Scientist: Which surface does this antibody Fv cover on its target, a Bacillus short-chain dehydrogenase/reductase?

The target sequence: MNKLKGKIALVTGASRGIGRSIALHLAQAGALVVVHYSKRKEEAESVVDQIKQDGGSAFAISADLSTFNGINKLYAMMVNLFKNI

The starting Fv: VH: EVQLQESGPSLVKPSQTLSLTCSVTGDSISSGNWSWIRKFPGNKLEYMGYIGYSGSTYYHPSLKSRISITRDTSKNQHYLQLSSVTTEDTATYYCANLQSFYWGEGTLVTVSA VL: DIVLTQSPATLSVTPGDSVSLSCRASQSVQILLHWYQQKSHESPRLLIKYATMLQSGIPSRFSGSGSGTDFTLSINSVETEDFGMYFCQQDYSLPYTFGGGTKLEIK

Predicted structure:
């Protein structure tokens, strides 16, 4: 079950609901999951914890996507994060 | 600002239980991974384990028979217990949240007769 | 366990020199490799997270590169405050592991 091994997946709004389920399944498929959240830090960290306990890899990032500044911050972080890959 | 502070005895006798407290301010310990790490003489670092969001724990396999990590969310504290210590457990002990990269100041614990 | 091997063990330099510190992982950690500085009697100080991302408040003379198994911390024009221990750390898989460290010391 490693169809996504070596891949990196950004899941926006991943702290709960559909986003959480997508993050868990992508990690089960072998992806490194970037768990994005806006305000629900505790729930996002719970998703990361669940992924890690299941043997997967993830980390959380926060950004307020309701503002242009928040969207630009997320974009800049993702570009910077993966620039040397 | 999140701050972590270790506390507990600095001297423990062999065969006793090492017990440390991590006090956290500026964030709730009910979420995230709250870890213990130790640094041996000679600067080698060892990840010991964590207590997570649901109270679930992870322990390094080499320590699993001797380690317990617990918490009291009403005090915003988490605790390390390491039983049956020997002089090889002499180290500086840190609490940390490695998801957010917060570290405590560390506390030296010496195991000596 | 993923073993992180740091080299060199000790690096002796004069202030103003530029240096590179190596960290090699025994298997891929993708970008989940972080660099810390630790001076005597202090807690670790995060320099670089996720292989390349400079932590807020860290001088721009520090940079990180690499992904997968081979990682480098670079210091452009070492200053006297930079002497101390440097560790890499992975949080890709449990148990998390640390490199053995590189001591940066004055020549």
């Amino acid at each position: 079950m490693n169809k996504l091994k070596g891949k990196i997946a950004l899941v926006t709004g991943a702290s709960r609901g559909i986003g959480r389920s997508i993050a868990l399944h992508l990690a089960q498929a072998g992806a490194l999951v970037v768990v994005h959240y806006s305000k629900r830090k505790e729930e996002a960290e719970s998703v990361v914890d669940q992924i890690k306990q299941d043997g997967g890899s993830a980390f959380a990032i926060s950004a307020d996507l309701s503002t242009f500044n928040g969207i630009n911050k997320l974009y800049a972080m993702m570009v910077n994060l993966f620039k040397n890959i | 600002e999140v701050q972590l502070q270790e506390s507990g005895p600095s001297l423990v006798k062999p065969s006793q239980t090492l017990s440390l407290t991590c006090s956290v301010t500026g964030d709730s310990i009910s979420s995230g991974n709250w870890s213990w790490i130790r640094k041996f003489p000679g600067n080698k670092l060892e990840y010991m384990g964590y207590i997570g969001y649901s109270g679930s724990t992870y322990y390094h396999p080499s320590l699993k028979s001797r380690i317990s990590i617990t918490r009291d969310t009403s005090k915003n504290q988490h605790y390390l217990q390491l039983s049956s210590v020997t002089t090889e457990d002499t180290a500086t002990y840190y609490c940390a949240n490695l998801q957010s990269f917060y570290w405590g100041e560390g506390t030296l614990v010496t195991v000596s007769a | 366990d993923i073993v992180l091997t740091q080299s060199p063990a000790t690096l002796s330099v004069t202030p103003g020199d530029s240096v590179s510190l190596s960290c090699r992982a025994s298997q891929s950690v993708q970008i989940l490799l972080h660099w810390y500085q630790q001076k005597s009697h202090e807690s670790p100080r995060l320099l670089i997270k996720y292989a390349t991302m400079l932590q807020s408040g860290i001088p721009s003379r520090f940079s990180g590169s690499g992904s997968g198994t081979d990682f480098t911390l670079s210091i452009n024009s070492v200053e006297t405050e930079d002497f101390g221990m440097y560790f890499c750390q992975q949080d890709y898989s449990l148990p998390y592991t640390f490199g053995g460290g590189t001591k940066l010391e004055i020549k």

Colleague: A charged helix and a neighboring hydrophobic patch. All structures and binding outcomes here are computed predictions, not measurements. Numbering runs sequentially along each chain; H: and L: mark heavy and light chains, and target residues are unprefixed. The template is the best design so far.

Scientist: H:Tyr53 in CDR-H2 rests against Glu42 and Ser46, and L:Tyr50 in CDR-L2 against Phe59 and Leu81. Is H:Tyr53Arg with L:Tyr50Leu a gain in affinity?

Colleague: Yes, predicted affinity improves, making this the template. The arginine keeps Ser46, and the leucine keeps both hydrophobic partners. Positive charge may suit the helix's acidic end, though no new salt bridge appears.

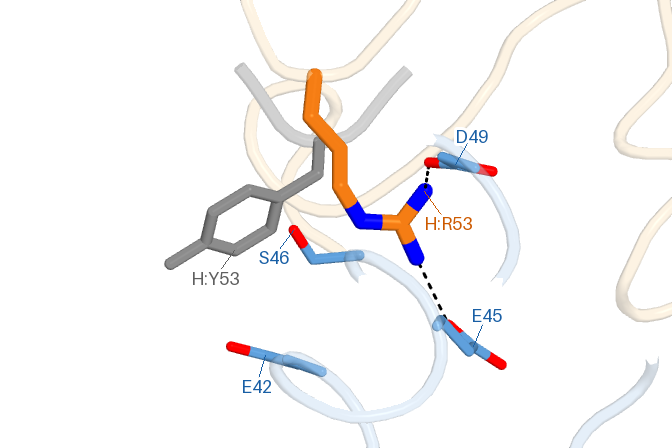
H:Tyr53Arg near Glu42, Glu45 and Ser46, with the old side chain gray, the new orange and target residues blue. Dashes in these pictures mark polar contacts in a single prediction; the text counts only contacts that most of the models share.

Scientist: L:Leu32 in CDR-L1 meets the target's own Leu32, while L:Thr52 grazes Asn80 and Leu81. Does L:Leu32Arg with L:Thr52Asp improve binding?

Colleague: No, predicted binding is far worse, with no reliable pose. Charges beside hydrophobic residues are probably costly to bury.

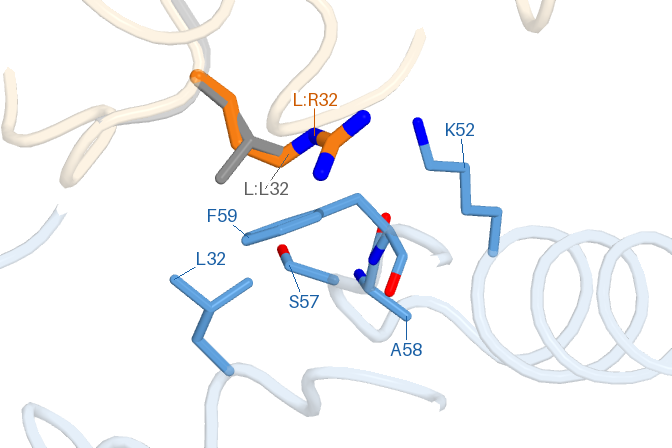
L:Leu32Arg overlaid on the template pose near target Leu32 and Phe59.

Scientist: H:Gln99 in CDR-H3 hydrogen-bonds to Asp49. Would H:Gln99Arg with L:Leu32Pro, at that leucine contact, be preferred over the template?

Colleague: Yes, it is predicted to bind better and becomes the template. H:Arg99 forms a salt bridge with Asp49 and lies against Glu45; L:Pro32 touches both Leu32 and Phe59. Charge pairing, compact nonpolar packing or both could help.

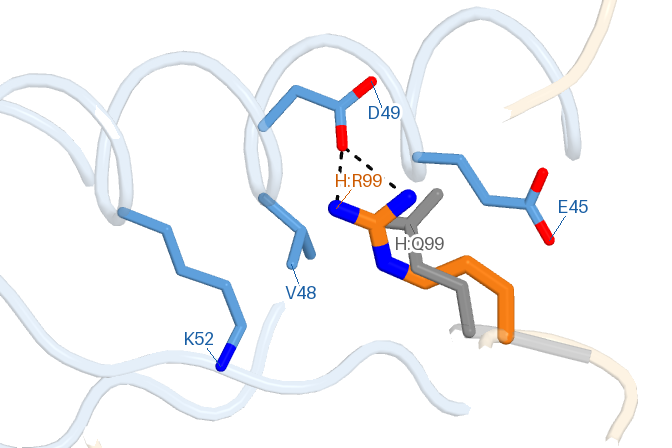
H:Gln99Arg near Glu45, Asp49 and Lys52.

Scientist: Besides that proline contact, the backbone of L:Asp91 in CDR-L3 hydrogen-bonds to Lys52. After L:Pro32Ile and L:Asp91Pro, how well does it bind?

Colleague: Probably far less well; the prediction settles on no dependable pose. Both swaps change backbone flexibility and could distort the loops.

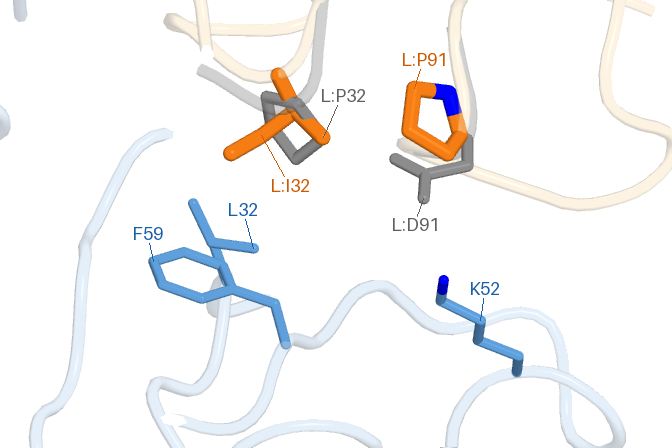
L:Pro32Ile and L:Asp91Pro near target Leu32, Lys52 and Phe59.

Scientist: L:Ile31 nestles against Ile8, Leu81 and Ile85. L:Tyr92 lies on Ser57 and makes a backbone hydrogen bond to it. Is L:Ile31Phe with L:Tyr92Thr an affinity gain?

Colleague: No, predicted affinity drops sharply. The phenylalanine trades Ile85 for Leu32, and the threonine keeps only the hydrogen bond. A poorly fitting ring or lost tyrosine packing could be responsible.

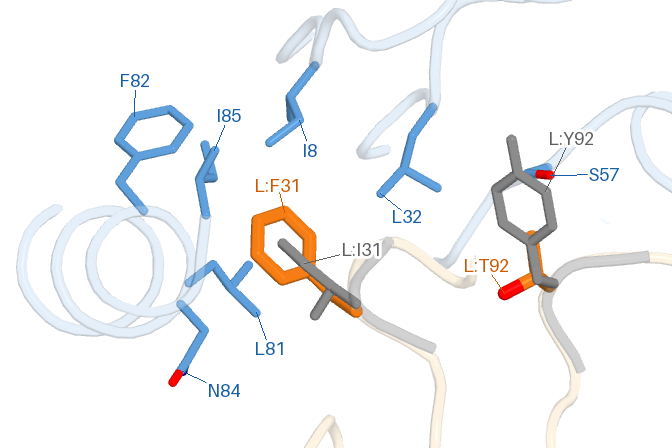
L:Ile31Phe and L:Tyr92Thr near Ile8, Ser57, Leu81 and Ile85.

Scientist: L:Leu94, like L:Asp91, contacts Lys52. Does L:Asp91Arg with L:Leu94Asp improve binding?

Colleague: No, modelled binding is much worse and the pose uncertain. Arginine may repel the lysine, and aspartate removes nonpolar contact with it.

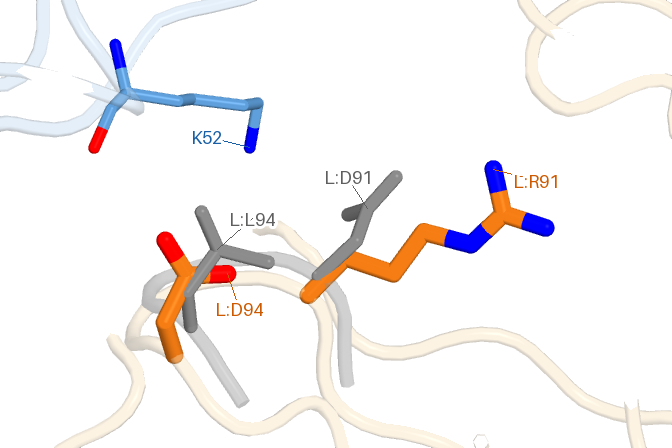
L:Asp91Arg and L:Leu94Asp overlaid on the template pose beside Lys52.

Scientist: Would H:Arg99Lys, at the Asp49 salt bridge, be preferred when paired with L:Asp91Arg beside Lys52?

Colleague: No, the template is predicted to bind far better, and this design has no trustworthy placement. Suspicion falls on L:Asp91Arg, shared with the previous design.

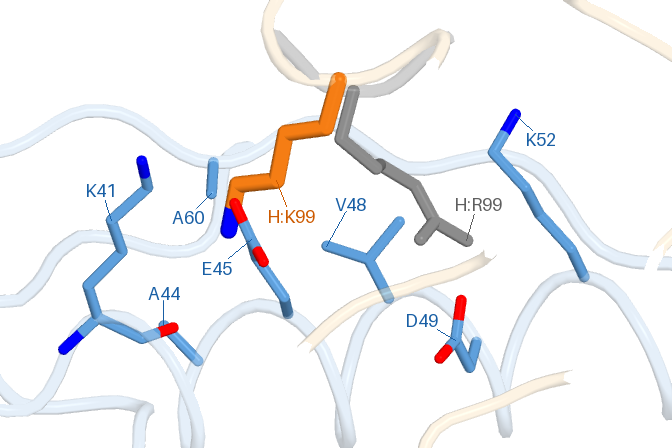
H:Arg99Lys overlaid on the template pose near Glu45, Asp49 and Lys52.

Scientist: H:Ser56 just brushes Gln53, and L:Leu50 sits on Phe59 and Leu81. How does it bind after H:Ser56Thr and L:Leu50Ile?

Colleague: Probably less well. Both keep their partners, while L:Ile31 exchanges Ile8 for Leu32 and Phe59. The contacts offer no clear explanation.

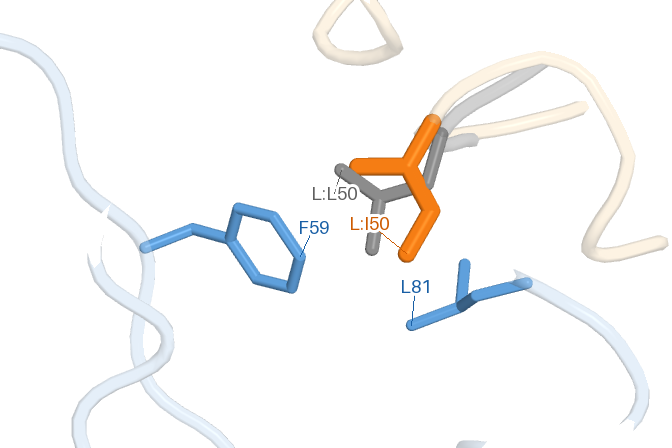
L:Leu50Ile beside Phe59 and Leu81.

Scientist: In the first CDRs, H:Asn33 hydrogen-bonds to Asp49, and L:Gln30 touches Gly6 and Leu32. Is H:Asn33His with L:Gln30Asn an affinity gain?

Colleague: No, computed affinity falls steeply. Histidine touches Asp49 without the hydrogen bond, a plausible cost, while L:Asn30 swaps Gly6 for Ile8.

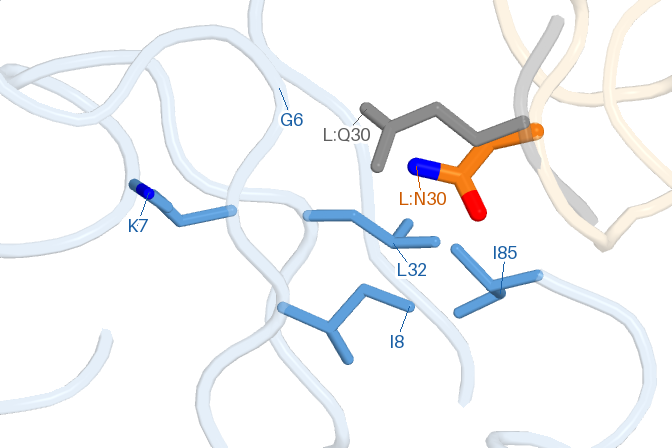
L:Gln30Asn near Gly6, Ile8 and target Leu32.

Scientist: H:Tyr50 hydrogen-bonds to Gln53, and L:Tyr96 leans on Lys52. Does H:Tyr50Phe with L:Tyr96Phe improve binding?

Colleague: No, it worsens predicted binding. Both rings stay in contact, but the Gln53 bond disappears, suggesting that hydroxyls matter along this polar helix.

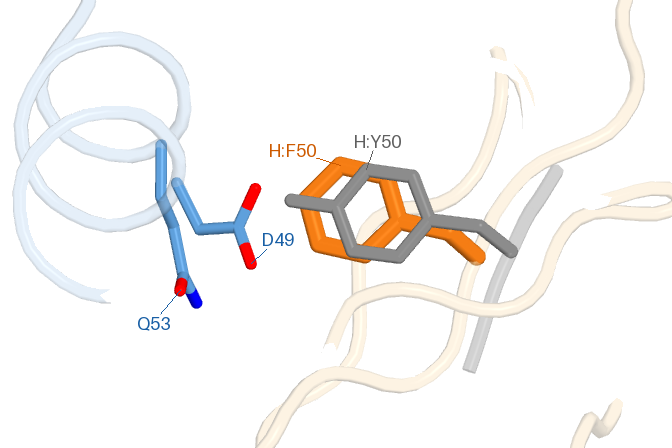
H:Tyr50Phe near Asp49 and Gln53.

Scientist: Would H:Ser56Ile with L:Tyr92Thr be preferred, changing the faint Gln53 contact and the ring on Ser57?

Colleague: No, the template is expected to bind better. Isoleucine still only skims Gln53. Threonine again keeps the backbone bond but loses the packing, which may be the cost.

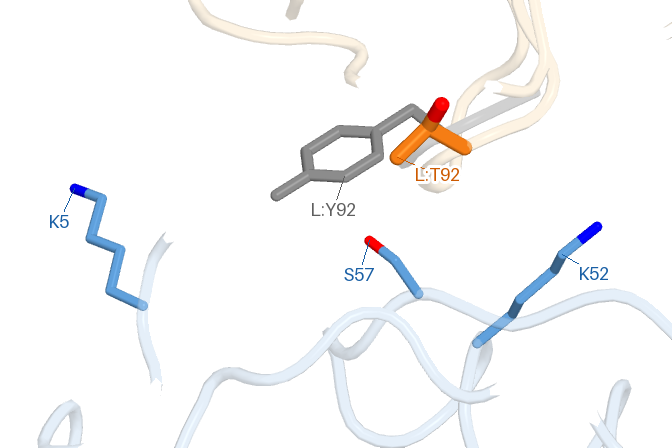
L:Tyr92Thr near Lys52 and Ser57.

Scientist: H:Asn33Arg and L:Asp91Ser replace residues bonded to Asp49 and Lys52. How well does that bind?

Colleague: Probably far less well, with no convincing pose. Arginine may be too long here, and serine removes a negative charge beside Lys52.

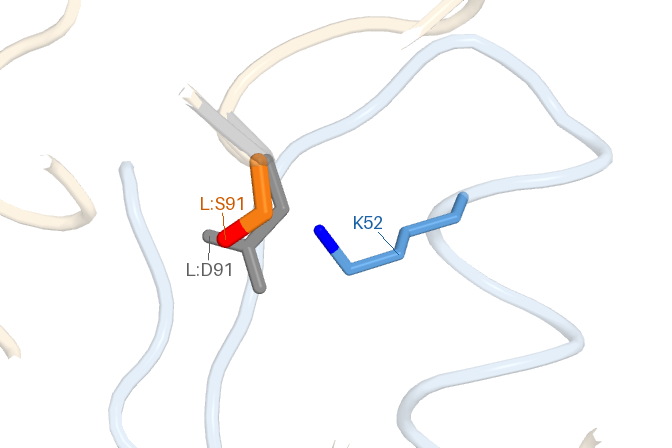
L:Asp91Ser overlaid on the template pose beside Lys52.

Scientist: Is H:Asn33Tyr with L:Tyr92Asn, at the Asp49 and Ser57 contacts, an affinity gain?

Colleague: No, predicted affinity declines. H:Tyr33 lies against Glu45 and Asp49 without the hydrogen bond, and L:Asn92 trades packing for another bond to Ser57. New polar contacts from H:Tyr50 and H:Arg99 apparently cannot compensate.

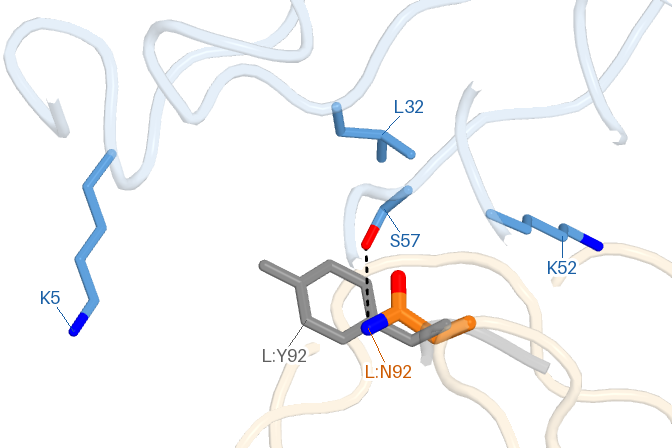
L:Tyr92Asn near target Leu32, Lys52 and Ser57.

Scientist: Neither H:Phe101 in CDR-H3 nor L:Ala51 in CDR-L2 consistently touches the target. Does H:Phe101Asp with L:Ala51Thr improve binding?

Colleague: Yes, in the prediction, and this becomes the template. Neither new residue makes lasting contact, but L:Tyr96 gains a hydrogen bond to Lys52. The effect may be indirect, through loop positioning.

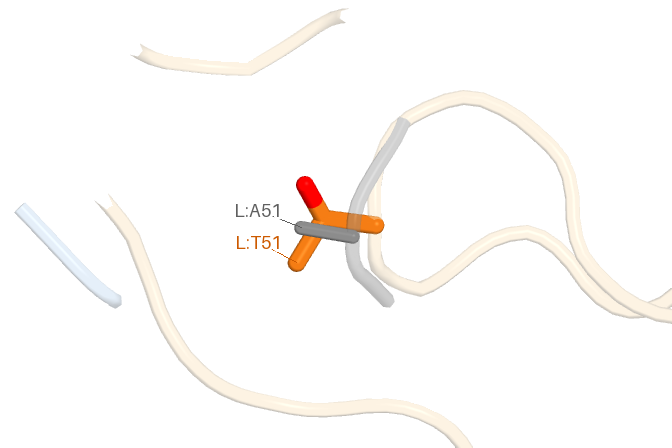
L:Ala51Thr, with no target residue close enough to draw.

Scientist: H:Ser31 touches Glu42, and L:Leu94 touches Lys52 and Gln53. Would H:Ser31Arg with L:Leu94Val be preferred?

Colleague: No, predicted binding favors the template. Arginine meets Glu42 without a salt bridge. Valine loses contact, perhaps being too short, and L:Tyr96 also lets go of Lys52.

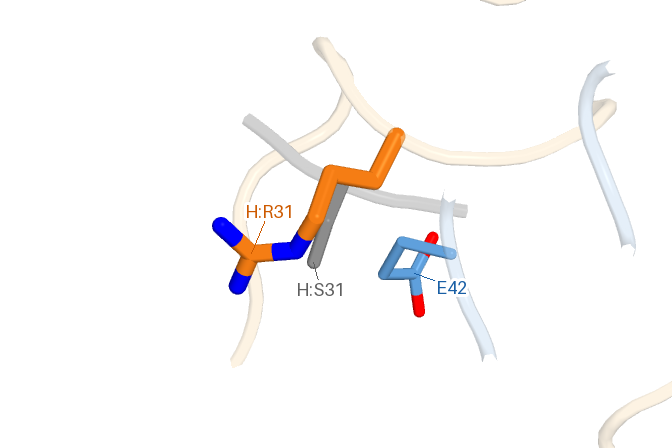
H:Ser31Arg beside Glu42.

Scientist: L:Tyr92 covers Leu32 and Ser57, while L:Tyr96 holds Lys52. How does it bind after L:Tyr92Glu and L:Tyr96Gln?

Colleague: Probably less well. Glutamate bonds to Ser57 but loses Leu32, and glutamine scarcely reaches Lys52. Polar groups seem poor substitutes for these rings.

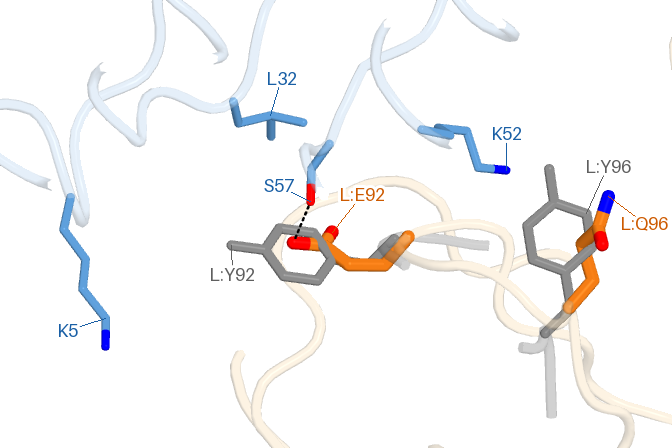
L:Tyr92Glu and L:Tyr96Gln near target Leu32, Lys52 and Ser57.

Scientist: H:Ser100 grazes Lys41, and L:Ile31 now spans Ile8, Leu32, Phe59, Leu81, Phe82 and Ile85. Is H:Ser100Arg with L:Ile31Val an affinity gain?

Colleague: No, predicted affinity is about unchanged, so the template stays. Arginine forms salt bridges with Glu42 and Glu45 but approaches the positive Lys41; valine keeps only Phe82. Gains and losses may cancel.

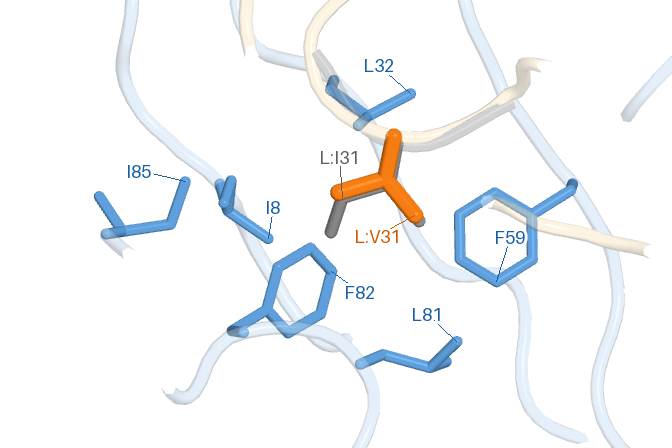
L:Ile31Val near Ile8, Phe59, Leu81, Phe82 and Ile85.

Scientist: H:Arg53 only skims Glu42 and Glu43, while H:Arg99 pairs with Asp49, close to Lys52. Does H:Arg53Pro with H:Arg99Lys improve binding?

Colleague: No, the prediction is roughly neutral, and the template stands. Proline makes no lasting contact, while lysine pairs with Glu45 and Asp49. Either positive residue seems workable there, further implicating L:Asp91Arg in the earlier loss.

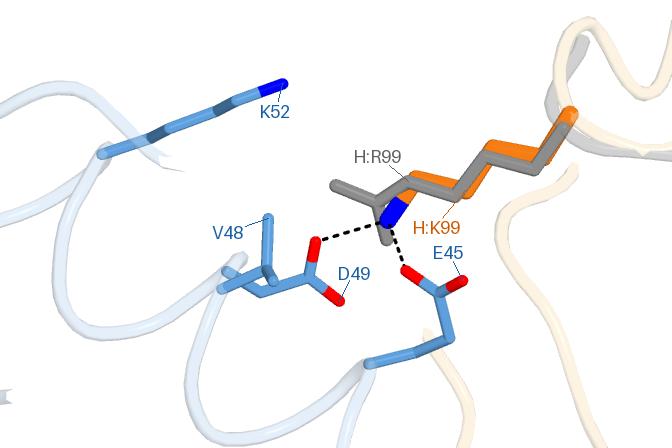
H:Arg99Lys near Glu45, Asp49 and Lys52.

Scientist: Which design is best overall?

Colleague: The one carrying H:Tyr53Arg, H:Gln99Arg, H:Phe101Asp, L:Leu32Pro, L:Tyr50Leu and L:Ala51Thr. It is predicted to bind far better than the starting Fv, with a confidently modelled interface.

Its sequence: VH: EVQLQESGPSLVKPSQTLSLTCSVTGDSISSGNWSWIRKFPGNKLEYMGYIGRSGSTYYHPSLKSRISITRDTSKNQHYLQLSSVTTEDTATYYCANLRSDYWGEGTLVTVSA VL: DIVLTQSPATLSVTPGDSVSLSCRASQSVQIPLHWYQQKSHESPRLLIKLTTMLQSGIPSRFSGSGSGTDFTLSINSVETEDFGMYFCQQDYSLPYTFGGGTKLEIK

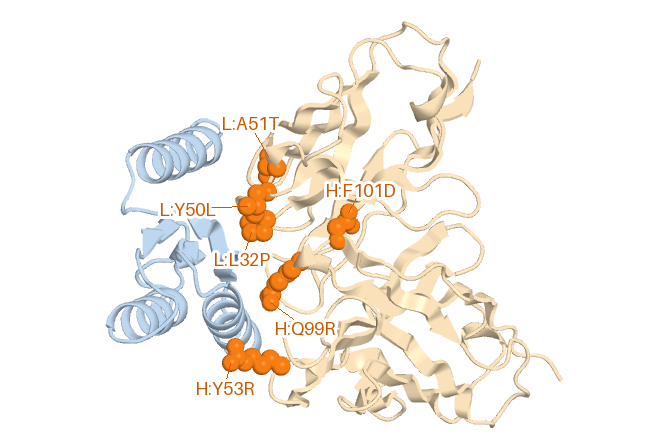
The final complex, target pale blue and binder pale orange, with side chains changed from the start as orange spheres.

Scientist: So what does this target want from a binder?

Colleague: Mutations came in pairs, so individual preferences are inferred. On the hydrophobic patch around Leu32, Phe59 and Leu81, the predictions favor nonpolar side chains of modest size: L:Ile31, L:Pro32 and L:Leu50. Along the helix, they favor a positive residue at H:99 for Asp49, with hydrogen bonds from H:Asn33 to Asp49 and H:Tyr50 to Gln53. Lys52 is best met by L:Asp91, which forms a salt bridge with it in the final design, alongside L:Leu94 and L:Tyr96. L:Tyr92 supplies a ring over Ser57.

The predictions disfavor charges on the hydrophobic patch, bulkier residues at H:33 or L:31, replacing those tyrosines and, most consistently, giving up L:Asp91.